User: The target is prefoldin subunit beta from Archaea, and the binder is a nanobody.
Target sequence: MATMDKRQQFSGMVQEHQAITQQIAALQGQLSELEATVDYVKSQPEDRAIYRNAGAVLVEVDDRASLQNDLKSTIERVSLALERYVTRENEIKSAYETLAKELEGSK
Starting nanobody sequence: EVQLVESGGGVVQPGGSLRLSCVASRIDSSRYVIAWYRQTPGNQRDWLATISRSGNTNYADSVKGRFTVSRDNAKNTVYLQMNSLRPEDTALYYCRDLIRDYWGQGTLVTVSS

Here is the predicted structure of the unmutated complex.
């Protein structure tokens, strides 16, 4: 029946919304860490050795400006992903609110 | 520690215009991804628009064509230009730093005759 199909659609939208919300939180955590890293590197004395991960080892950073540019580039890419997820979250929220009203009206 | 302060809210007649400001402090506003939301009593905050760090914009369908978000990095400010206002636009308006998940205090917009 159409009501059963709409309830299945609603359940799927709630699940997708939950997955999107979890992904948004993960991207926010990643961005917060990246932004903090930019600030930490900036605050270090110029003669202080700084290391980055390279697989199973740490490698001394030879050029802080290059590291900062790489971090900022990563921040930009992840920020764009975050923006897309926030846009999708809004779309799903609007859609399932509409569907919820239809289900309430068909009780 | 991030601080965002909204301002520019007020009372306006239907069909009118209003410009909201979101002033960022403590770090350069170019490091923020700013989104605008609004909230009516008893309801969740609704997303309206986002401006990326590079200035790219995206809008909710409900405000597309009427609202414009822009950035003035010299003033550490993001704007929300609201045109063709309707009574249903009456709400508390917030700006949000999407990266750090920080919200401003809100500024009230009332659209009534």
């Amino acid at each position: 029946m159409a009501t059963m199909d709409k309830r299945q659609q609603f359940s799927g939208m709630v699940q997708e919304h939950q997955a999107i919300t979890q992904q948004i939180a993960a991207l926010q955590g990643q961005l917060s860490e990246l932004e903090a890293t930019v600030d930490y590197v900036k605050s270090q004395p110029e003669d202080r050795a700084i290391y980055r991960n390279a697989g199973a080892v740490l490698v001394e950073v030879d050029d802080r400006a290059s590291l900062q540019n790489d971090l900022k580039s990563t921040i930009e890419r992840v920020s764009l992903a975050l923006e897309r997820y926030v846009t999708r979250e809004n779309e799903i929220k609007s859609a399932y609110e509409t569907l919820a009203k239809e289900l309430e009206g068909s009780k | 520690e991030v601080q965002l302060v909204e301002s520019g809210g007020g009372v306006v007649q239907p069909g009118g215009s209003l410009r909201l400001s979101c002033v960022a402090s403590r770090i350069d506003s170019s490091r923020y991804v700013i989104a605008w939301y609004r909230q009516t009593p008893g309801n969740q905050r609704d997303w309206l628009a986002t401006i990326s760090r590079s200035g790219n914009t995206n809008y909710a369908d409900s405000v597309k064509g009427r609202f414009t978000v822009s950035r003035d990095n010299a003033k550490n400010t993001v704007y929300l230009q609201m045109n063709s206002l309707r009574p249903e636009d009456t709400a508390l308006y917030y700006c949000r730093d999407l990266i750090r998940d920080y919200w401003g205090q809100g500024t009230l917009v009332t659209v009534s005759s």
The structures and binding outcomes discussed here are all computed, not measured, so experiments could tell a different story. The first mutant is T50H + S52T + I99V, with two mutations in CDR2 and one in CDR3. How does it compare with the starting design?

Model: It is expected to be a much weaker binder, so the starting design remains the parent. Numbers count along each chain as shown. In the parent, binder Thr50 rests against target Glu83, Ser52 only grazes that same glutamate, and Ile99 sits against target Leu31. For the mutant, the model offers no placement it can trust, so the new contacts of His50, Thr52 and Val99 are unknown. Val99 is a smaller hydrophobic residue than Ile99, which may weaken the contact with Leu31, but the three mutations arrive together and the loss can't be assigned to any one of them.

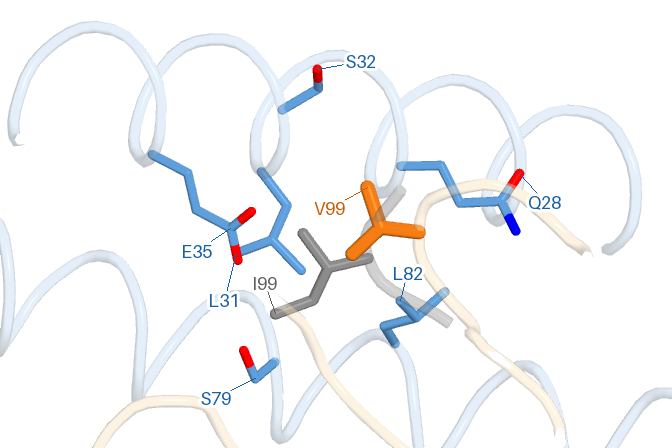
I99V in the first mutant, with the old side chain in gray, the new one in orange and target residues including Leu31, Ser79 and Leu82 in blue. In every panel, a dashed line is a polar contact in that particular model; only those that persist from model to model count as bonds in the text.

User: Next is V33A + R53K + L98I, one mutation in each CDR. What happens?

Model: This one is a predicted gain, and all three mutations carry forward into the new parent. The nanobody shifts on the target. Ala33 still touches target Glu83, as Val33 did. Arg53 had salt bridges with Glu35 and Glu76; Lys53 keeps only the one with Glu76, while its backbone gains a hydrogen bond to Glu83. Ile98 gives up Leu98's backbone hydrogen bond to Gln28 and lies against Glu83 and Val86. Elsewhere, binder Tyr37 gains a hydrogen bond to Asn90, and Trp47 reaches Glu91 and Ser94. The broader contact along this helix may outweigh the lost links, though no single mutation can be credited.

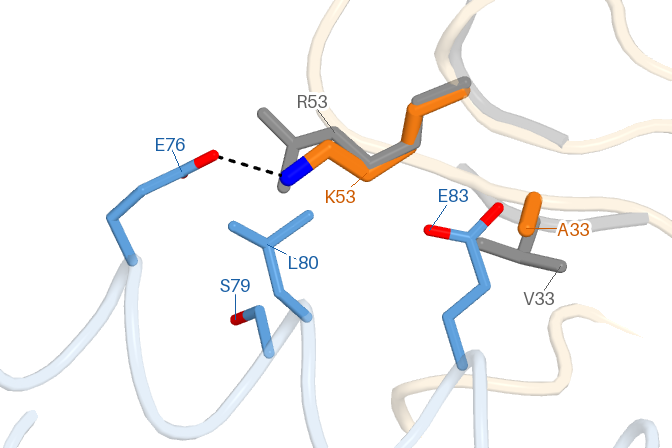
R53K and V33A, with the old binder laid onto the new pose beside target Glu76, Ser79, Leu80 and Glu83.

User: On that parent, try S29F + I99V. Ser29 is in CDR1 and Ile99 in CDR3. Where does it land?

Model: It scores far below the parent, which stays in place. Ser29 has no steady contact with the target, while Ile99 now lies against target Ser79 rather than Leu31. No reliable pose emerges for the mutant. Phe29 adds a large, greasy ring at a position with no established partner, which may be unhelpful, but the trimming of Ile99 to valine is tested at the same time.

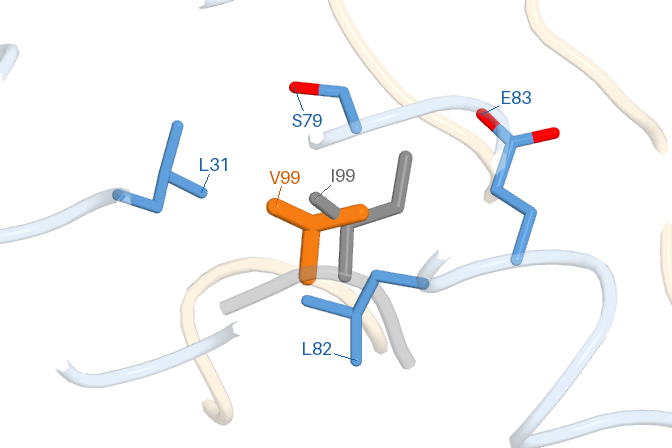
I99V on the second parent, near target Leu31, Ser79, Leu82 and Glu83.

User: What about T50Y + N58D + R96K, two mutations in CDR2 and one in CDR3?

Model: The combination is predicted to be strongly deleterious, and the parent is unchanged. Thr50 lightly touches target Thr87 and Asn90, Asn58 hydrogen-bonds to Glu91, and Arg96 brushes Val86, Glu89 and Asn90. The mutant's own contacts can't be read with confidence. The most suspect mutation is N58D: it places a negative charge where the parent's neutral side chain meets the negative Glu91, so repulsion is a reasonable inference. Tyr50 and Lys96 could also contribute.

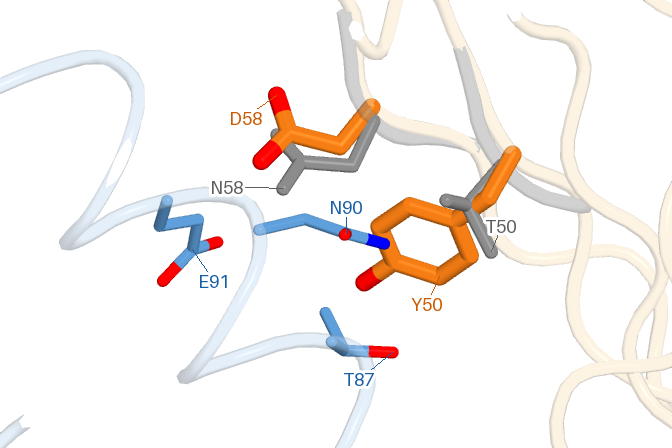
T50Y and N58D laid onto the parent's pose, with target Thr87, Asn90 and Glu91.

User: Now S52H + K53R, neighbors in CDR2. The second mutation brings back the original arginine. Does the pair help?

Model: Yes, it is computed to be favorable, and both mutations are kept. Ser52 merely rests against target Glu83; His52 hydrogen-bonds to Glu83 and also covers Thr87. Lys53 has a salt bridge with Glu76, and Arg53 has salt bridges with both Glu76 and Glu83 while keeping its backbone hydrogen bond to Glu83. Trp47 loses its contact with Ser94. Arginine's broad, positively charged group probably suits this pair of glutamates, but His52 changes alongside it, so the gain belongs to the pair.

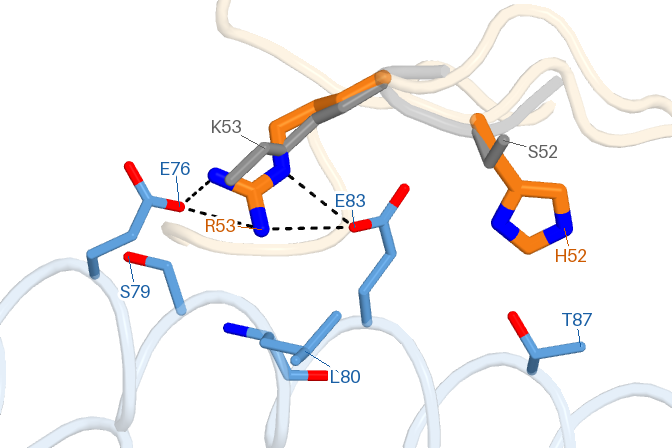
K53R and S52H beside target Glu76, Ser79, Leu80, Glu83 and Thr87.

User: The next mutant is R31Y + R96S + D101E, with one mutation in CDR1 and two in CDR3. How does it fare?

Model: A large predicted loss; the parent holds. Arg31 has no steady target contact in this pose, Arg96 skims Val86, Glu89 and Asn90, and Asp101 just reaches Gln28. The mutant has no dependable pose to compare. Replacing Arg96 with serine removes a positive charge near target Glu89, which may hurt, yet such light parent contacts don't fully explain so large a drop.

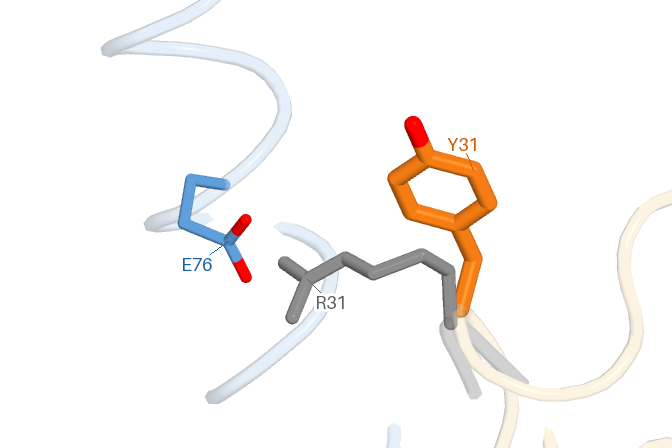
R31Y laid onto the parent's pose, with target Glu76.

User: Take R31N + N58K, in CDR1 and CDR2. What is the prediction?

Model: The mutant scores above the parent and replaces it, with Asn31 and Lys58 carried forward. Position 31 makes no steady contact before or after. At position 58, asparagine's hydrogen bond to target Glu91 disappears, and Lys58 lies against Thr87 instead. His52 also gains a hydrogen bond to Thr87. A positive side chain plausibly suits this glutamate-rich surface, even though no salt bridge from Lys58 is seen. The two mutations are not separated.

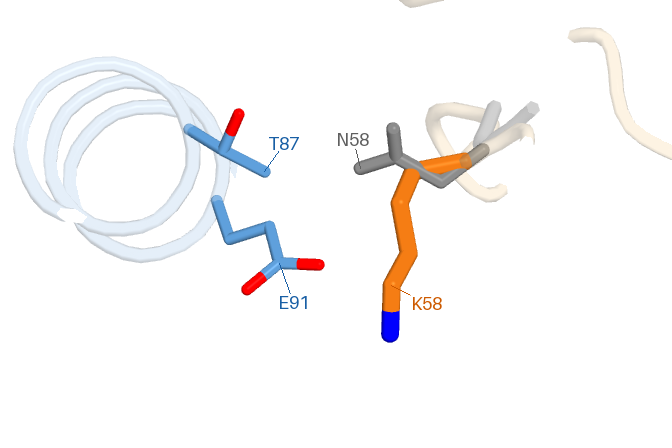
N58K beside target Thr87 and Glu91.

User: How about D28T + T50H + I98L, one mutation per CDR? The last restores the original leucine.

Model: It is expected to be a far weaker binder, so nothing carries forward. Asp28 has no steady contact with the target, Thr50 lightly meets Thr87 and Asn90, and Ile98 sits against Glu83 and Val86. The mutant's placement is too uncertain to show what replaces those contacts. Leucine and isoleucine are equally greasy but differently branched, so shape could matter at position 98. The contacts don't settle which mutation is responsible.

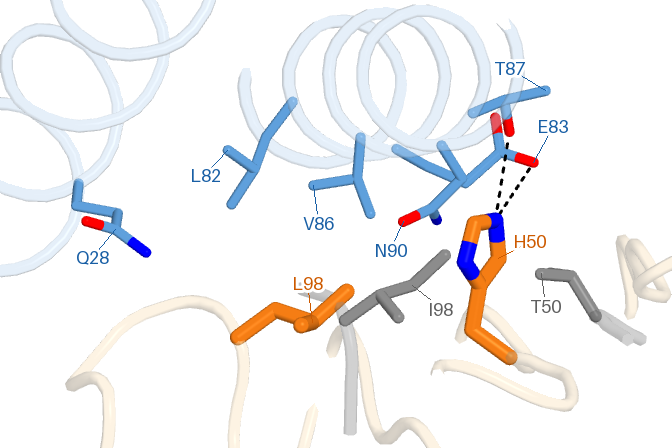
I98L and T50H near target residues including Glu83, Val86, Thr87 and Asn90.

User: And S29F + T50H + D101N, again one mutation per CDR?

Model: This is another large predicted loss, and the parent remains. Ser29 is without a steady partner, Thr50 touches Thr87 and Asn90 only lightly, and Asp101 is at the edge of Gln28. The model can't place the mutant with confidence. Phe29 again adds exposed-looking bulk without a known target partner, but His50 and Asn101 accompany it, leaving the cause open.

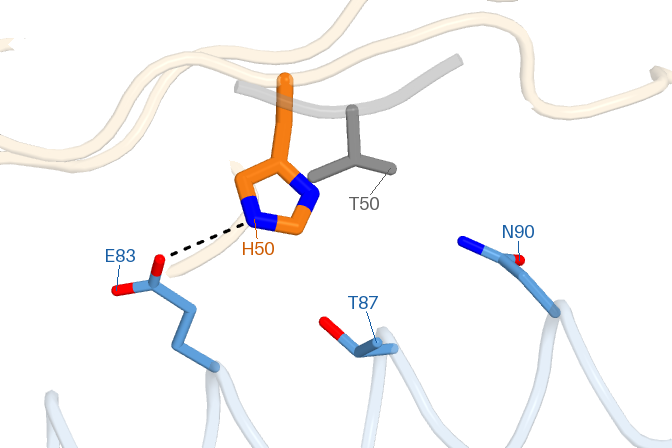
T50H beside target Glu83, Thr87 and Asn90.

User: S29F + I99V can also be tried on the current parent, which now has His52, Arg53, Asn31 and Lys58. Does the background change the result?

Model: No, the pair is still predicted to be strongly deleterious, and the parent stays. This time the contacts can be compared. Phe29 finds no steady target contact, just like Ser29, and Val99 still touches Ser79 and Glu83, as Ile99 does. The losses appear elsewhere: His52 drops its hydrogen bond to Thr87, and Arg53 loses both its salt bridge and its side-chain packing with Glu83. Weaker hold on Glu83 may account for part of the drop, though how these mutations cause it is unclear.

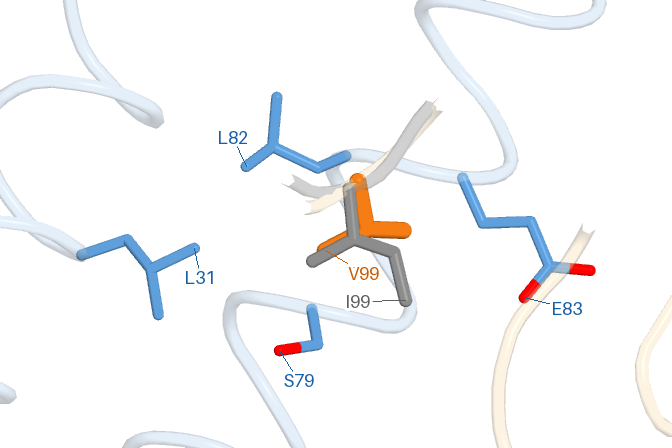
I99V on the current parent, near target Leu31, Ser79, Leu82 and Glu83.

User: Next, I99Y + R100L, side by side in CDR3. What is expected?

Model: The mutant scores far below the parent, which is retained. Ile99 rests on target Ser79 and Glu83, while Arg100 forms a salt bridge with Glu35. No trustworthy pose is available for Tyr99 and Leu100. Leucine has no charge, so it cannot replace that salt bridge, a likely contributor to the loss. Tyr99 is also larger and more polar than isoleucine, and its share is not isolated.

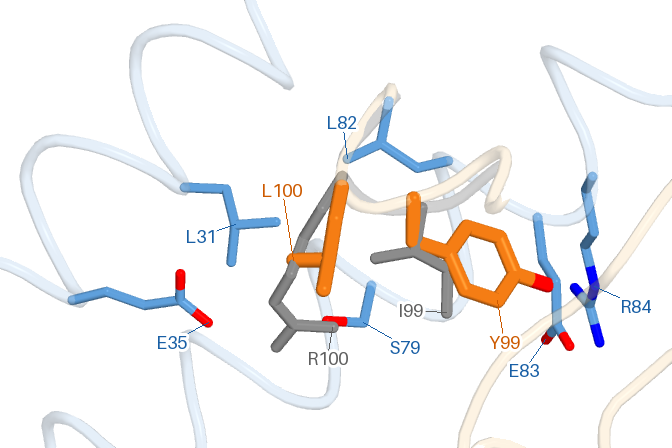
I99Y and R100L laid onto the parent's pose, with target residues including Glu35, Ser79 and Glu83.

User: Consider R53L + K58F + R96E, two mutations in CDR2 and one in CDR3.

Model: It is computed to be highly unfavorable, and the parent is unchanged. Arg53 bridges target Glu76 and Glu83, Lys58 lies along Thr87, and Arg96 lightly touches Val86 and Asn90. The mutant lacks a confident placement. Together the mutations remove three positive charges and add a negative one against an acidic surface, a plausible reason for the loss. They don't reveal how much each position matters.

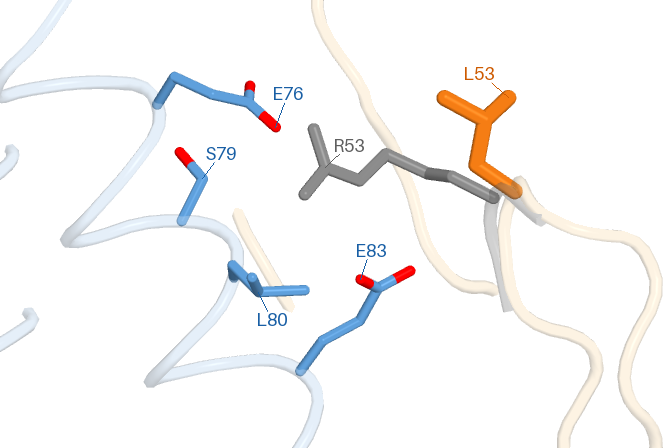
R53L laid onto the parent's pose, with target Glu76, Ser79, Leu80 and Glu83.

User: What does S30Y + T50H do, in CDR1 and CDR2?

Model: It is expected to be a much weaker binder, despite several new contacts; the parent stays. The pose shifts. Tyr30 reaches target Val38 and Lys72, where Ser30 had no steady contact, and His50 meets Glu83. Asn31 gains contact with Ile75 and a hydrogen bond to Ser79. In exchange, Trp47 leaves Glu91, and His52 loses both its packing and its hydrogen bond with Thr87. The new contacts may not repay those losses, but the tally alone doesn't explain the size of the drop.

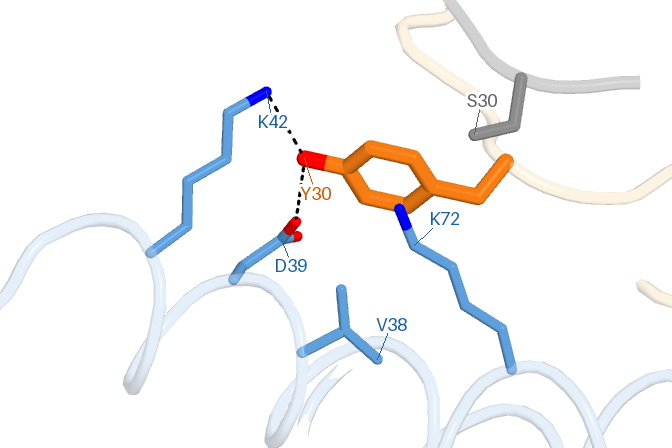
S30Y, with the old binder laid onto the new pose near target Val38, Asp39, Lys42 and Lys72.

User: Now S29F + T50H, without any mutation at Asp101. How does that compare?

Model: A large predicted loss again, so neither mutation is adopted. Ser29 makes no steady contact and Thr50 only light ones, with Thr87 and Asn90. The mutant's pose is unreliable. Since this pair fails in the predictions with Asp101 intact, D101N is not needed for a large loss. Whether Phe29, His50 or their combination is to blame remains unresolved.

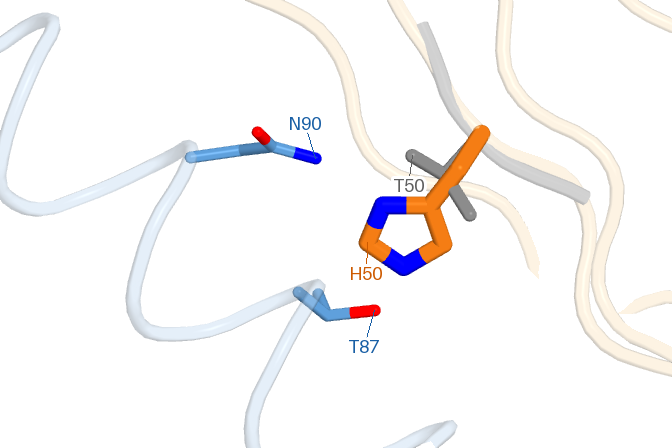
T50H laid onto the parent's pose, with target Thr87 and Asn90.

User: Pair T50H with A33L instead. What then?

Model: The pair is predicted to be neutral, about level with the parent, which is kept. Leu33 adds contact with target Leu82 while still touching Glu83. His50 hydrogen-bonds to Glu83 and Thr87 and also covers Val86. Yet the shifted pose costs Tyr37 its contacts with Asn90 and Gln44 its hydrogen bond to Lys93. Gains and losses may roughly cancel. His50 is therefore not harmful in every context.

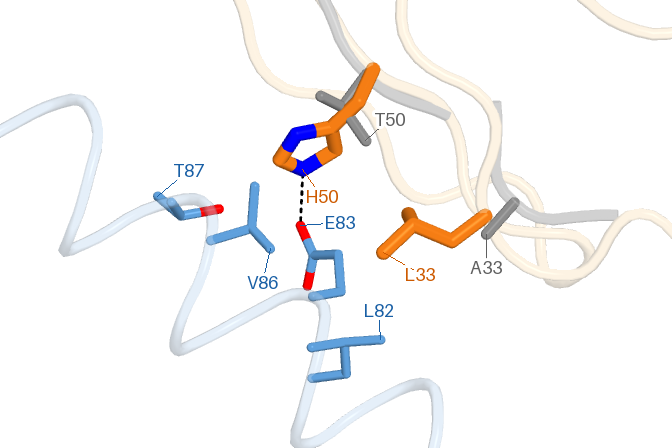
T50H and A33L, with the old binder laid onto the new pose beside target Leu82, Glu83, Val86 and Thr87.

User: And A33L + H52T, keeping Thr50?

Model: This mutant scores far below the parent, which stays as it was. Leu33 again reaches Leu82 and Glu83. His52's contacts with Glu83 and Thr87 give way to a Thr52 hydrogen bond to Glu76 and contact with Leu80. Tyr37 loses Asn90, and Trp47 loses Glu91. Threonine is smaller and lacks histidine's ring, which may explain the lost coverage at Glu83 and Thr87. A33L is tolerated alongside T50H, so it need not be ruinous by itself, but its effect alone is untested.

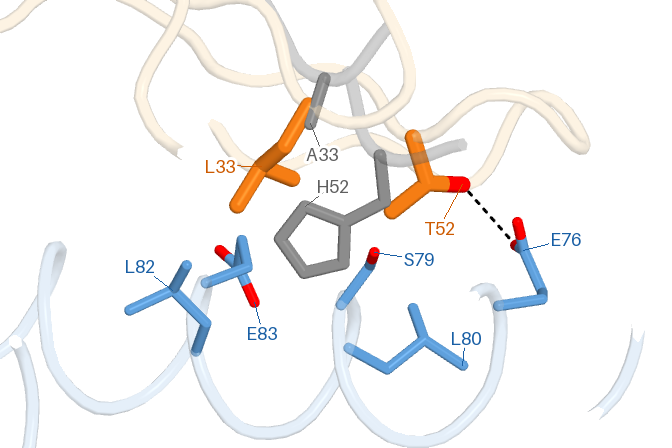
H52T and A33L, with the old binder laid onto the new pose near target Glu76, Ser79, Leu80, Leu82 and Glu83.

User: Which design is best overall?

Model: The best is the parent created by R31N + N58K. Relative to the start it carries R31N, V33A, S52H, N58K and L98I, with Arg53 back in place. It is predicted to be a far stronger binder than the starting design, with moderate confidence in the modelled interface.
Final nanobody sequence: EVQLVESGGGVVQPGGSLRLSCVASRIDSSNYAIAWYRQTPGNQRDWLATIHRSGNTKYADSVKGRFTVSRDNAKNTVYLQMNSLRPEDTALYYCRDIIRDYWGQGTLVTVSS

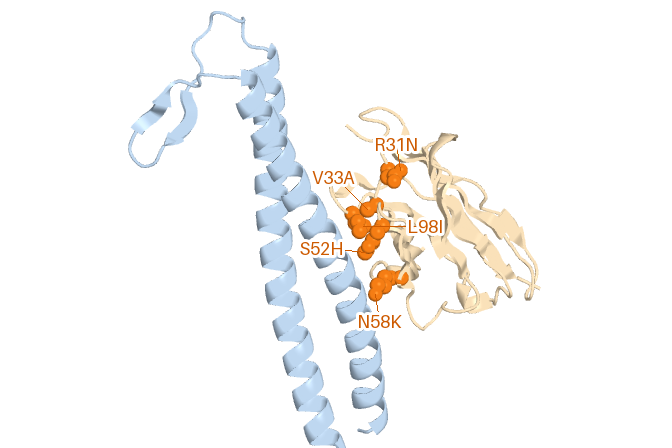
The whole final complex, with the target in pale blue, the nanobody in pale orange and the side chains that differ from the start as orange spheres.

User: What does this target want from a binder?

Model: The predictions favor positive and polar side chains that engage its acidic helices, supported by compact greasy contacts. Arg53 is central, meeting target Glu76 and Glu83; lysine is workable there, while leucine appears only in a failed combination. Arg100 pairs with Glu35, so keeping its charge is sensible. His52 suits Glu83 and Thr87, and Lys58 fits beside Thr87; avoid a negative charge at 58, near Glu91.

In CDR3, Ile98 meets Glu83 and Val86, and Ile99 meets Ser79 and Glu83. Keeping both is the cautious choice, since every tested replacement of these isoleucines comes with a large predicted loss, though always alongside other mutations. Ala33 fits Glu83, and leucine there gives mixed results. In the framework, Tyr37 and Trp47 hold Asn90, Trp47 also touches Glu91, and Gln44 hydrogen-bonds to Lys93. Asp46 lies near the like-charged Glu97, a possible weak spot that remains untested.

Be wary of Phe29, which never finds a confident target contact and appears only in losing combinations. Treat His50 as dependent on its partners. Above all, new contacts are worth little if they cost the hold on Glu83, Thr87 and Asn90.